Designing a minibinder against an AsnC/Lrp ligand binding domain

A phenylalanine stands out from the β-sheet of our target, a bacterial AsnC/Lrp ligand binding domain-containing transcription regulator. The starting binder, 78 residues long, covers this ring and pairs its first strand with a target strand. All structures and outcomes here are computer predictions, and no binding has been measured.

Target: MSAKAFVMVKVEPAATRKVVEQLKKLSGAVVYEVLGPYDIVLDIEADTQKDLTAVLRNSVRTQVGVTVSVTCICF

Starting binder: GVAVEADNARLEEVPSDDPNTLIFKIYLKDGDKTDIYYLIAKPDKDGRLVELRLRDENGKELIKIDVEGKKLDAFYDQ

Here is the predicted structure of the unmutated complex.
């Protein structure tokens, strides 16, 4: 079983398009644009928990324009 | 197993009536206000997440994810 997480992301309105485009480049990621308190739900898989943690830290939580994230990690 | 983390939001695990269900109260800052949401994670008997739901503080379902079915439903405006 691969490692998996769901991330709910709130984004500055001016940055939403850019953030969506950058997140879609992530390997193993499915990006959902939603209406509500969050702007994006990210469904992401990686081969290992180590790889998943690295992607979340380096490519999601640090993305310019992201103001809030809530991550549910499956392990 | 399931772990929930937040960046720029506060969360706390709250008691659930169903021992197989994890509930996290999320405090989401919106300007000068703090909005409250509930993230409900339901693992199977082996600890694998099978369902994830987001609800507002009144119990209105906003997002439901069927993990094994790979389906996300958004109920915004309903």
């Amino acid at each position: 079983m691969s490692a998996k997480a769901f991330v709910m992301v709130k984004v500055e309105p001016a940055a939403t398009r850019k953030v969506v485009e950058q997140l879609k480049k992530l390997s193993g990621a499915v990006v959902y644009e939603v209406l509500g308190p969050y702007d994006i739900v990210l469904d992401i898989e990686a081969d290992t928990q180590k790889d998943l943690t690295a992607v979340l830290r380096n490519s999601v939580r640090t993305q310019v324009g992201v103001t809030v994230s809530v991550t549910c990690i499956c392990f | 197993g399931v772990a929930v983390e937040a960046d720029n939001a506060r969360l706390e695990e709250v008691p659930s009536d169903d021992p197989n269900t994890l509930i996290f109260k999320i405090y989401l800052k919106d300007g000068d206000k703090t909005d409250i949401y509930y993230l409900i994670a339901k693992p199977d008997k082996d600890g694998r997440l099978v369902e994830l739901r987001l609800r507002d503080e009144n119990g209105k379902e906003l997002i439901k994810i069927d993990v094994e079915g790979k389906k996300l439903d958004a109920f915004y405006d309903q």

Each mutant carries one replacement in the binder and is compared with the template, the best design up to that point.

1. Binder loop residue N8 touches target V68 and hydrogen-bonds to the backbone of target T67. What does N8P do? Result: It is predicted to be harmful. Proline still meets V68, but it has no hydrogen bond donor, and losing the link to T67 probably explains the cost.

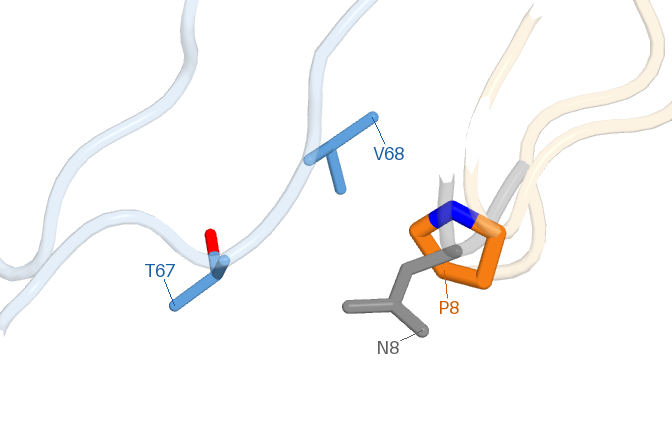
N8P beside target T67 and V68, with the old side chain gray, the new one orange and target residues blue. The close-ups each come from a single predicted structure, whose polar contacts are dashed; the text goes by what most predictions agree on, which may be fewer bonds.

2. I65, in the binder's sixth strand, rests against the target's phenylalanine, F6. How does I65P fare? Result: The replacement is predicted to be severely damaging. No reliable binding arrangement emerges. Proline lacks the backbone NH that strands use for pairing, so it may disrupt the binder's sheet as well as the contact with F6.

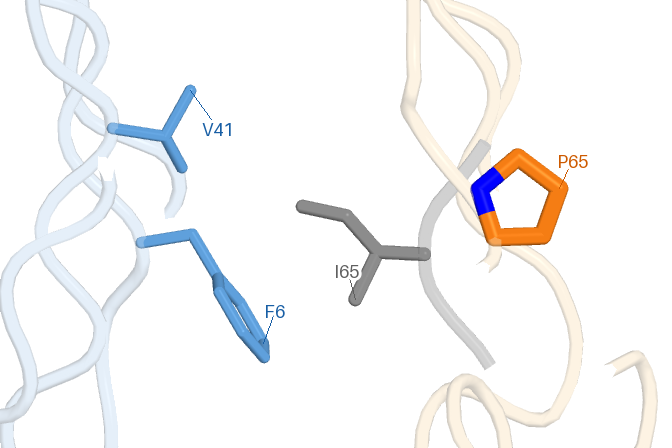
I65P overlaid on the earlier design's pose, with target F6 and V41.

3. In the binder's first strand, V4 lies against target C72. What follows from V4D? Result: It is predicted to destabilize the complex greatly, and the binder's placement becomes uncertain. Aspartate is a poor strand former, and burying its charge in a nonpolar contact is likely to be costly.

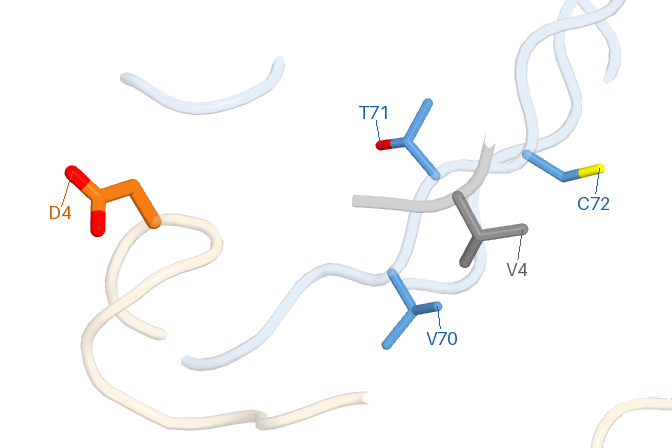
V4D overlaid on the earlier design's pose, with target V70, T71 and C72.

4. Binder L72, in the seventh strand, contacts target Y32 and V41. What happens with L72V? Result: This one is predicted to be tolerated, with no real change, and the template stays. Valine keeps both contacts, while binder I63 reaches target V41 and binder K70 makes a backbone hydrogen bond to target Y32. These adjustments may offset the shorter side chain.

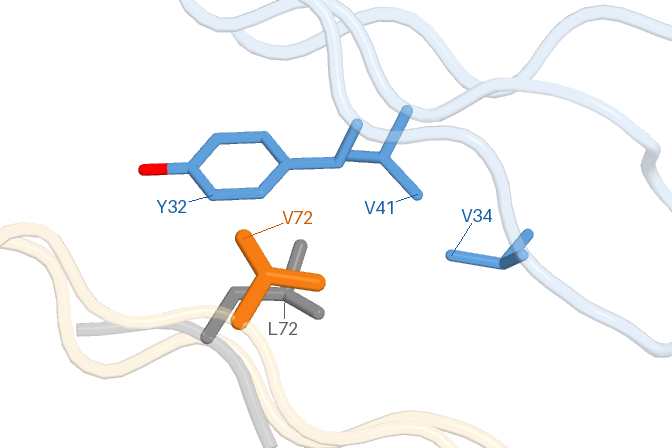
L72V with target Y32, V34 and V41.

5. L28, in the binder's third strand, touches target V68. What is the effect of L28E? Result: It is predicted to be helpful, and this mutant becomes the template. Glutamate retains V68, forms a salt bridge with target K10, and both packs against and hydrogen-bonds to target Y38. Binder D7 also gains a hydrogen bond to target S69. The likely advantage is that glutamate's carbon stem preserves the packing while its tip finds polar partners that leucine cannot use.

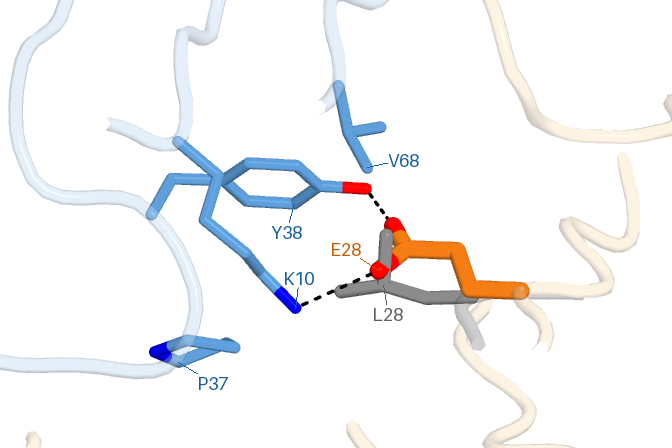
L28E with target K10, P37, Y38 and V68.

6. Binder A74, in the seventh strand, touches target V34. What about A74D? Result: The change is predicted to stabilize the complex, so it joins L28E in the template. Aspartate contacts target V34 and L35 and hydrogen-bonds to the L35 backbone. Binder L54 now reaches target P37, and binder L72 reaches V34. A short polar side chain seems to anchor this loop by way of its backbone.

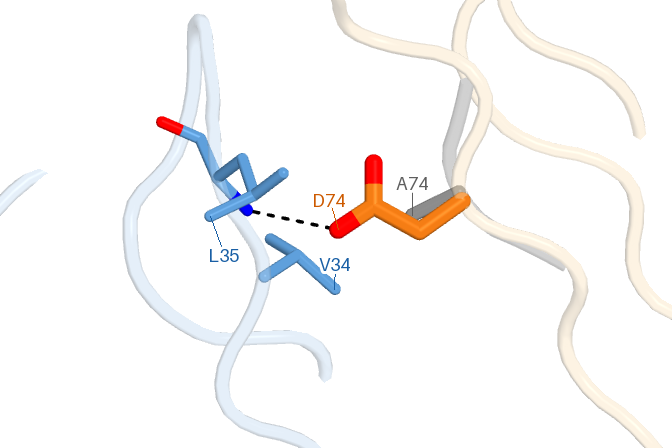
A74D with target V34 and L35.

7. From a binder loop, L49 packs against target F6 and C74. How does the complex respond to L49Y? Result: The mutant is predicted to be very harmful. Tyrosine finds no lasting partner on the target. Binder V50 takes over target C74 and other contacts appear, but binder D74 loses its hold on target V34 and L35. The ring may simply not fit the space leucine fills.

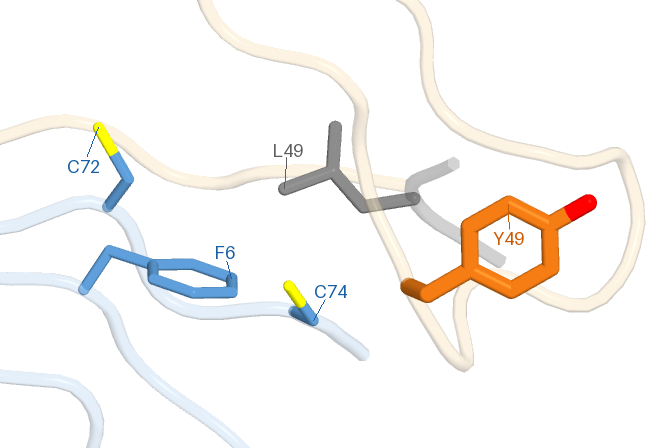
L49Y with target F6, C72 and C74.

8. Binder D74 contacts target V34 and L35 and bonds to the L35 backbone. Where does D74F leave us? Result: It is predicted to be damaging. Phenylalanine touches only V34, and the contacts that binder L54 and L72 gained in mutant 6 disappear. The extra nonpolar surface apparently cannot make up for the hydrogen bond.

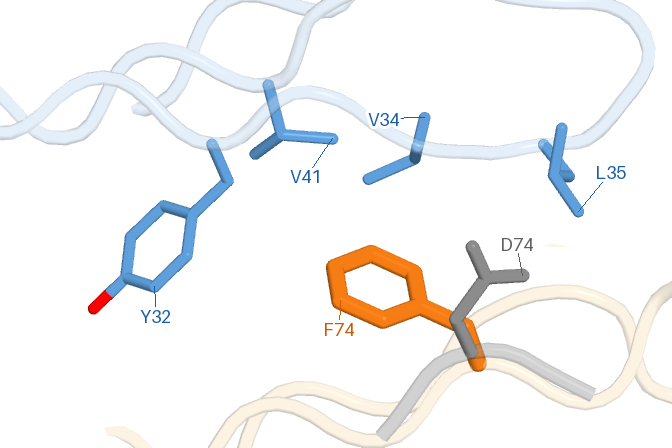
D74F with target Y32, V34, L35 and V41.

9. L54, in the binder's fifth strand, sits against target M8, P37 and Y38. What comes of L54F? Result: A large destabilization of the complex is predicted. Phenylalanine keeps M8 and Y38 but loses P37. That alone hardly explains so large an effect, though a rigid ring may sit badly in this spot.

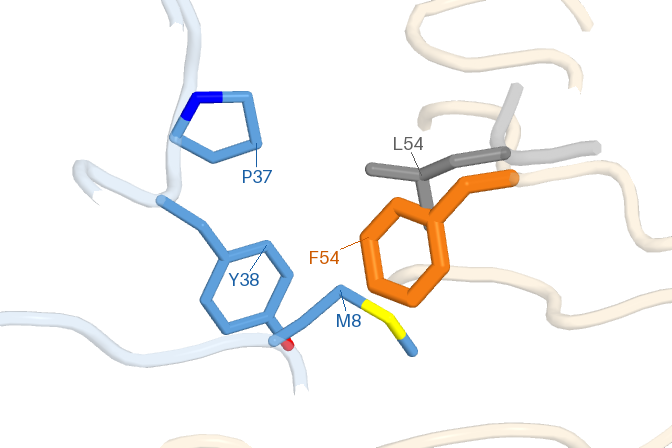
L54F with target M8, P37 and Y38.

10. Return to binder L49, which packs against target F6 and C74. What does L49P bring? Result: It is predicted to be highly damaging. Proline retains target C74 but misses F6, and binder D74 again loses its hydrogen bond to target L35. As with tyrosine, the loss of packing against F6 seems to unsettle distant parts of the interface.

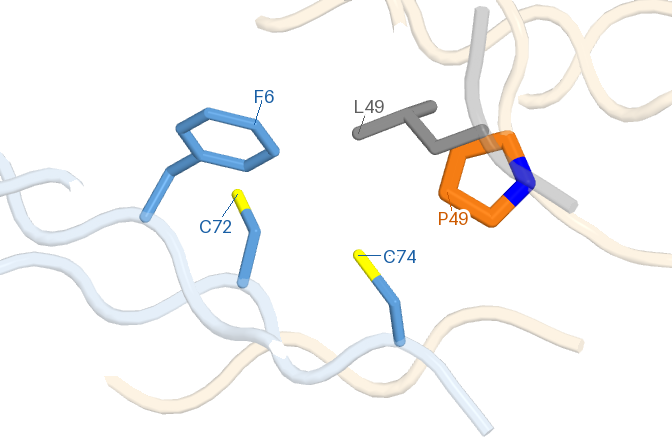
L49P with target F6, C72 and C74.

11. In the template, binder D7 pairs backbone to backbone with target S69 and forms a salt bridge with target R61. How does D7E compare? Result: It is predicted to be harmless but no gain, so D7 stays. The backbone pairing survives, and glutamate lies against R61 without the salt bridge. Keeping a negative charge near the arginine may be enough.

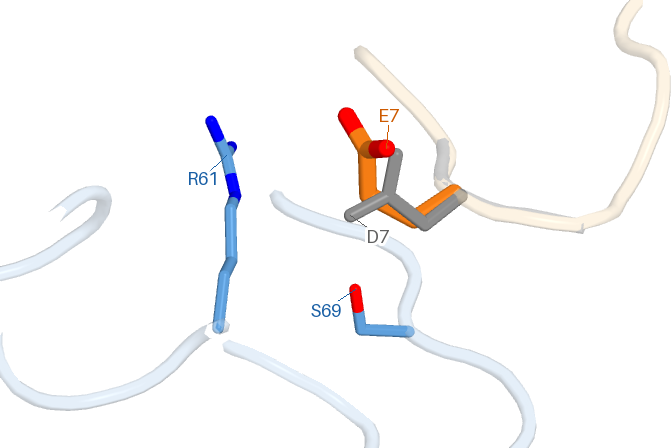
D7E with target R61 and S69.

12. Binder L49 again covers target F6 and C74. What happens with L49N? Result: This replacement is predicted to destabilize the complex sharply. Asparagine makes no consistent target contact, and binder L72 and D74 both lose target V34. Asparagine is close to leucine in size but polar, so the three mutants here together suggest a need for both leucine's shape and its hydrophobicity.

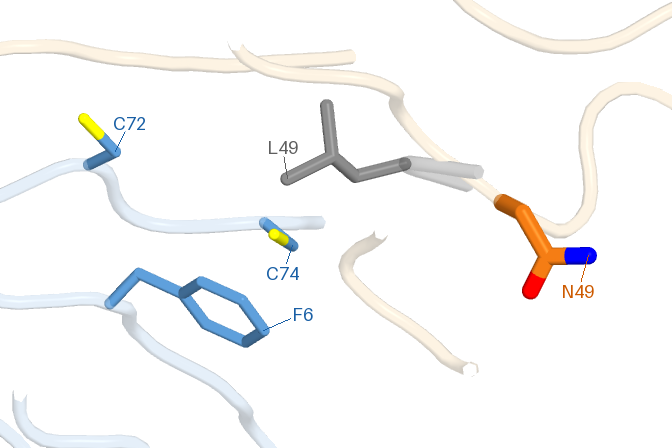
L49N with target F6, C72 and C74.

13. I26, in the binder's third strand, contacts target V70. What is the outcome of I26P? Result: It is predicted to be extremely harmful, leaving no trustworthy model of the complex. As at binder position 65, proline probably breaks the strand, so this may say more about the binder's fold than about V70.

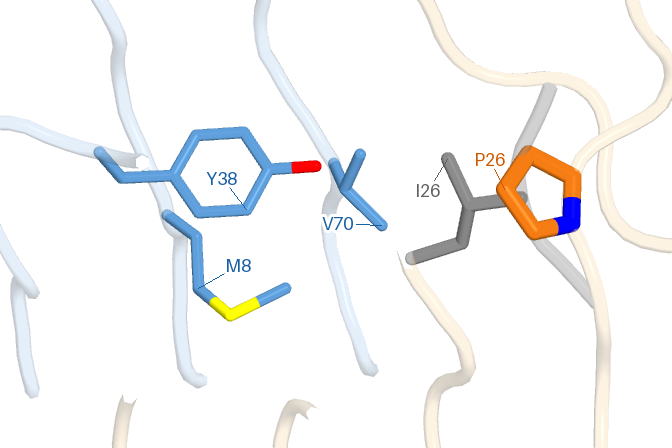
I26P overlaid on the earlier design's pose, with target M8, Y38 and V70.

14. Binder D7 still has its backbone bond to target S69 and its salt bridge to target R61. What does D7V do? Result: The change is predicted to be harmful. Valine preserves the backbone pairing and touches R61, much as glutamate does. Since glutamate is tolerated, the missing negative charge is the likely cause.

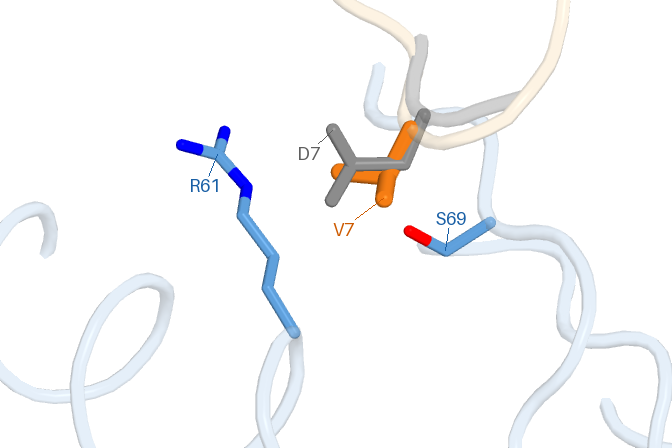
D7V with target R61 and S69.

15. Binder A9, in the loop after the first strand, only grazes target V68. How does A9P turn out? Result: It is predicted to be strongly damaging. Proline packs against V68, but the whole binder shifts: its E28 loses target V68, its V67 loses target F6, and its L72 loses target Y32. A constrained loop backbone may force the move.

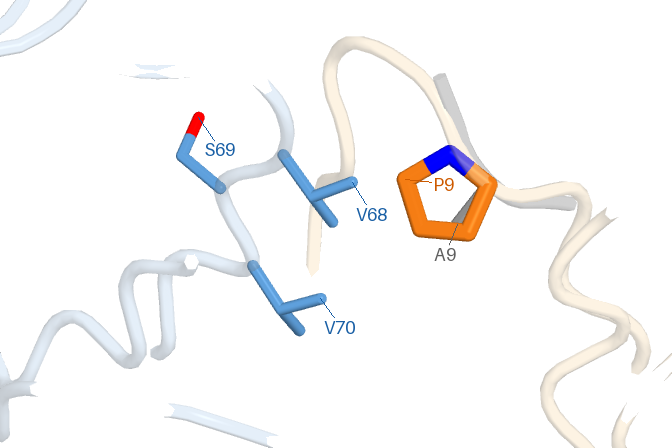
A9P with target V68, S69 and V70.

16. Binder L72 now touches target Y32, V34 and V41. What follows from L72Y? Result: Tyrosine is predicted to destabilize the complex severely. It keeps Y32 and V41 but loses V34. Valine was tolerated on an earlier template with those same two partners, so the ring's bulk or its hydroxyl is a likelier cause than the lost contact.

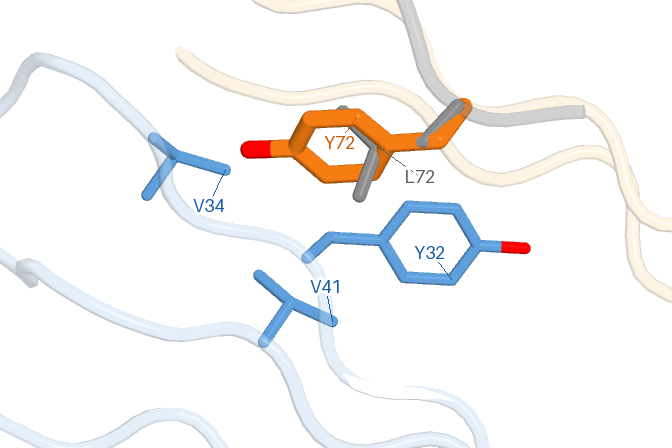
L72Y with target Y32, V34 and V41.

17. K70, in the binder's seventh strand, just brushes target Y32. What is the effect of K70E? Result: It is predicted to be very damaging. Glutamate forms a salt bridge with target K4 but also comes close to target D43 and E45. Binder L52 loses target F6, and binder D74 loses its hydrogen bond to target L35. Repulsion from two acids probably outweighs the one new charge pair.

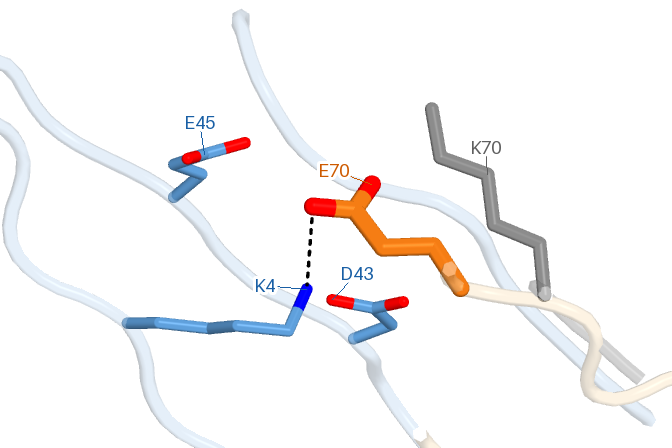
K70E with target K4, D43 and E45.

The best design overall is mutant 6, which carries L28E/A74D. Together these replacements are predicted to be highly advantageous relative to the start, and the interface is modelled with confidence.

Final binder: GVAVEADNARLEEVPSDDPNTLIFKIYEKDGDKTDIYYLIAKPDKDGRLVELRLRDENGKELIKIDVEGKKLDDFYDQ

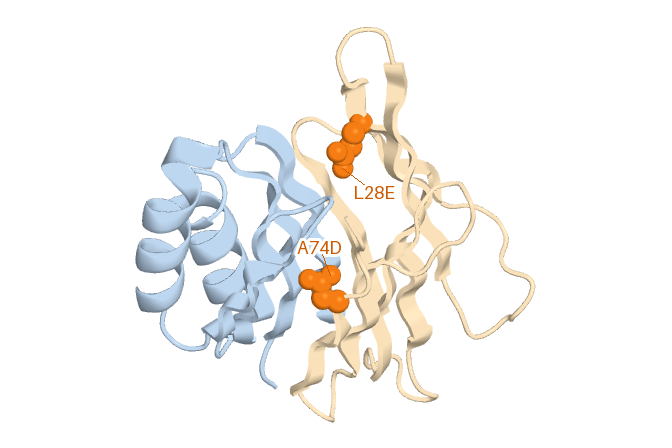
The final complex, with the target pale blue, the binder pale orange and the side chains that differ from the start as orange spheres.

What does this target want from a binder? The predictions favor a strand whose backbone, at binder positions 1, 3, 5 and 7, pairs with target F75, I73, T71 and S69, followed by N8 bonding to target T67. They favor aliphatic side chains over the sheet face: binder L49, L52, I65 and V67 around target F6, binder V4 on target C72, binder I26 on target V70, and binder L54 by target M8, P37 and Y38. Binder position 72 takes leucine or valine.

Around this core, the predictions favor well-placed acids: binder E28 for target K10 and Y38, binder D74 for the backbone of target L35, and aspartate or glutamate at binder position 7 near target R61. They disfavor aromatic rings at binder positions 49, 54, 72 and 74, polar side chains at 4 and 49, proline in the tested strands and loops, and an acid at binder position 70, next to target D43 and E45.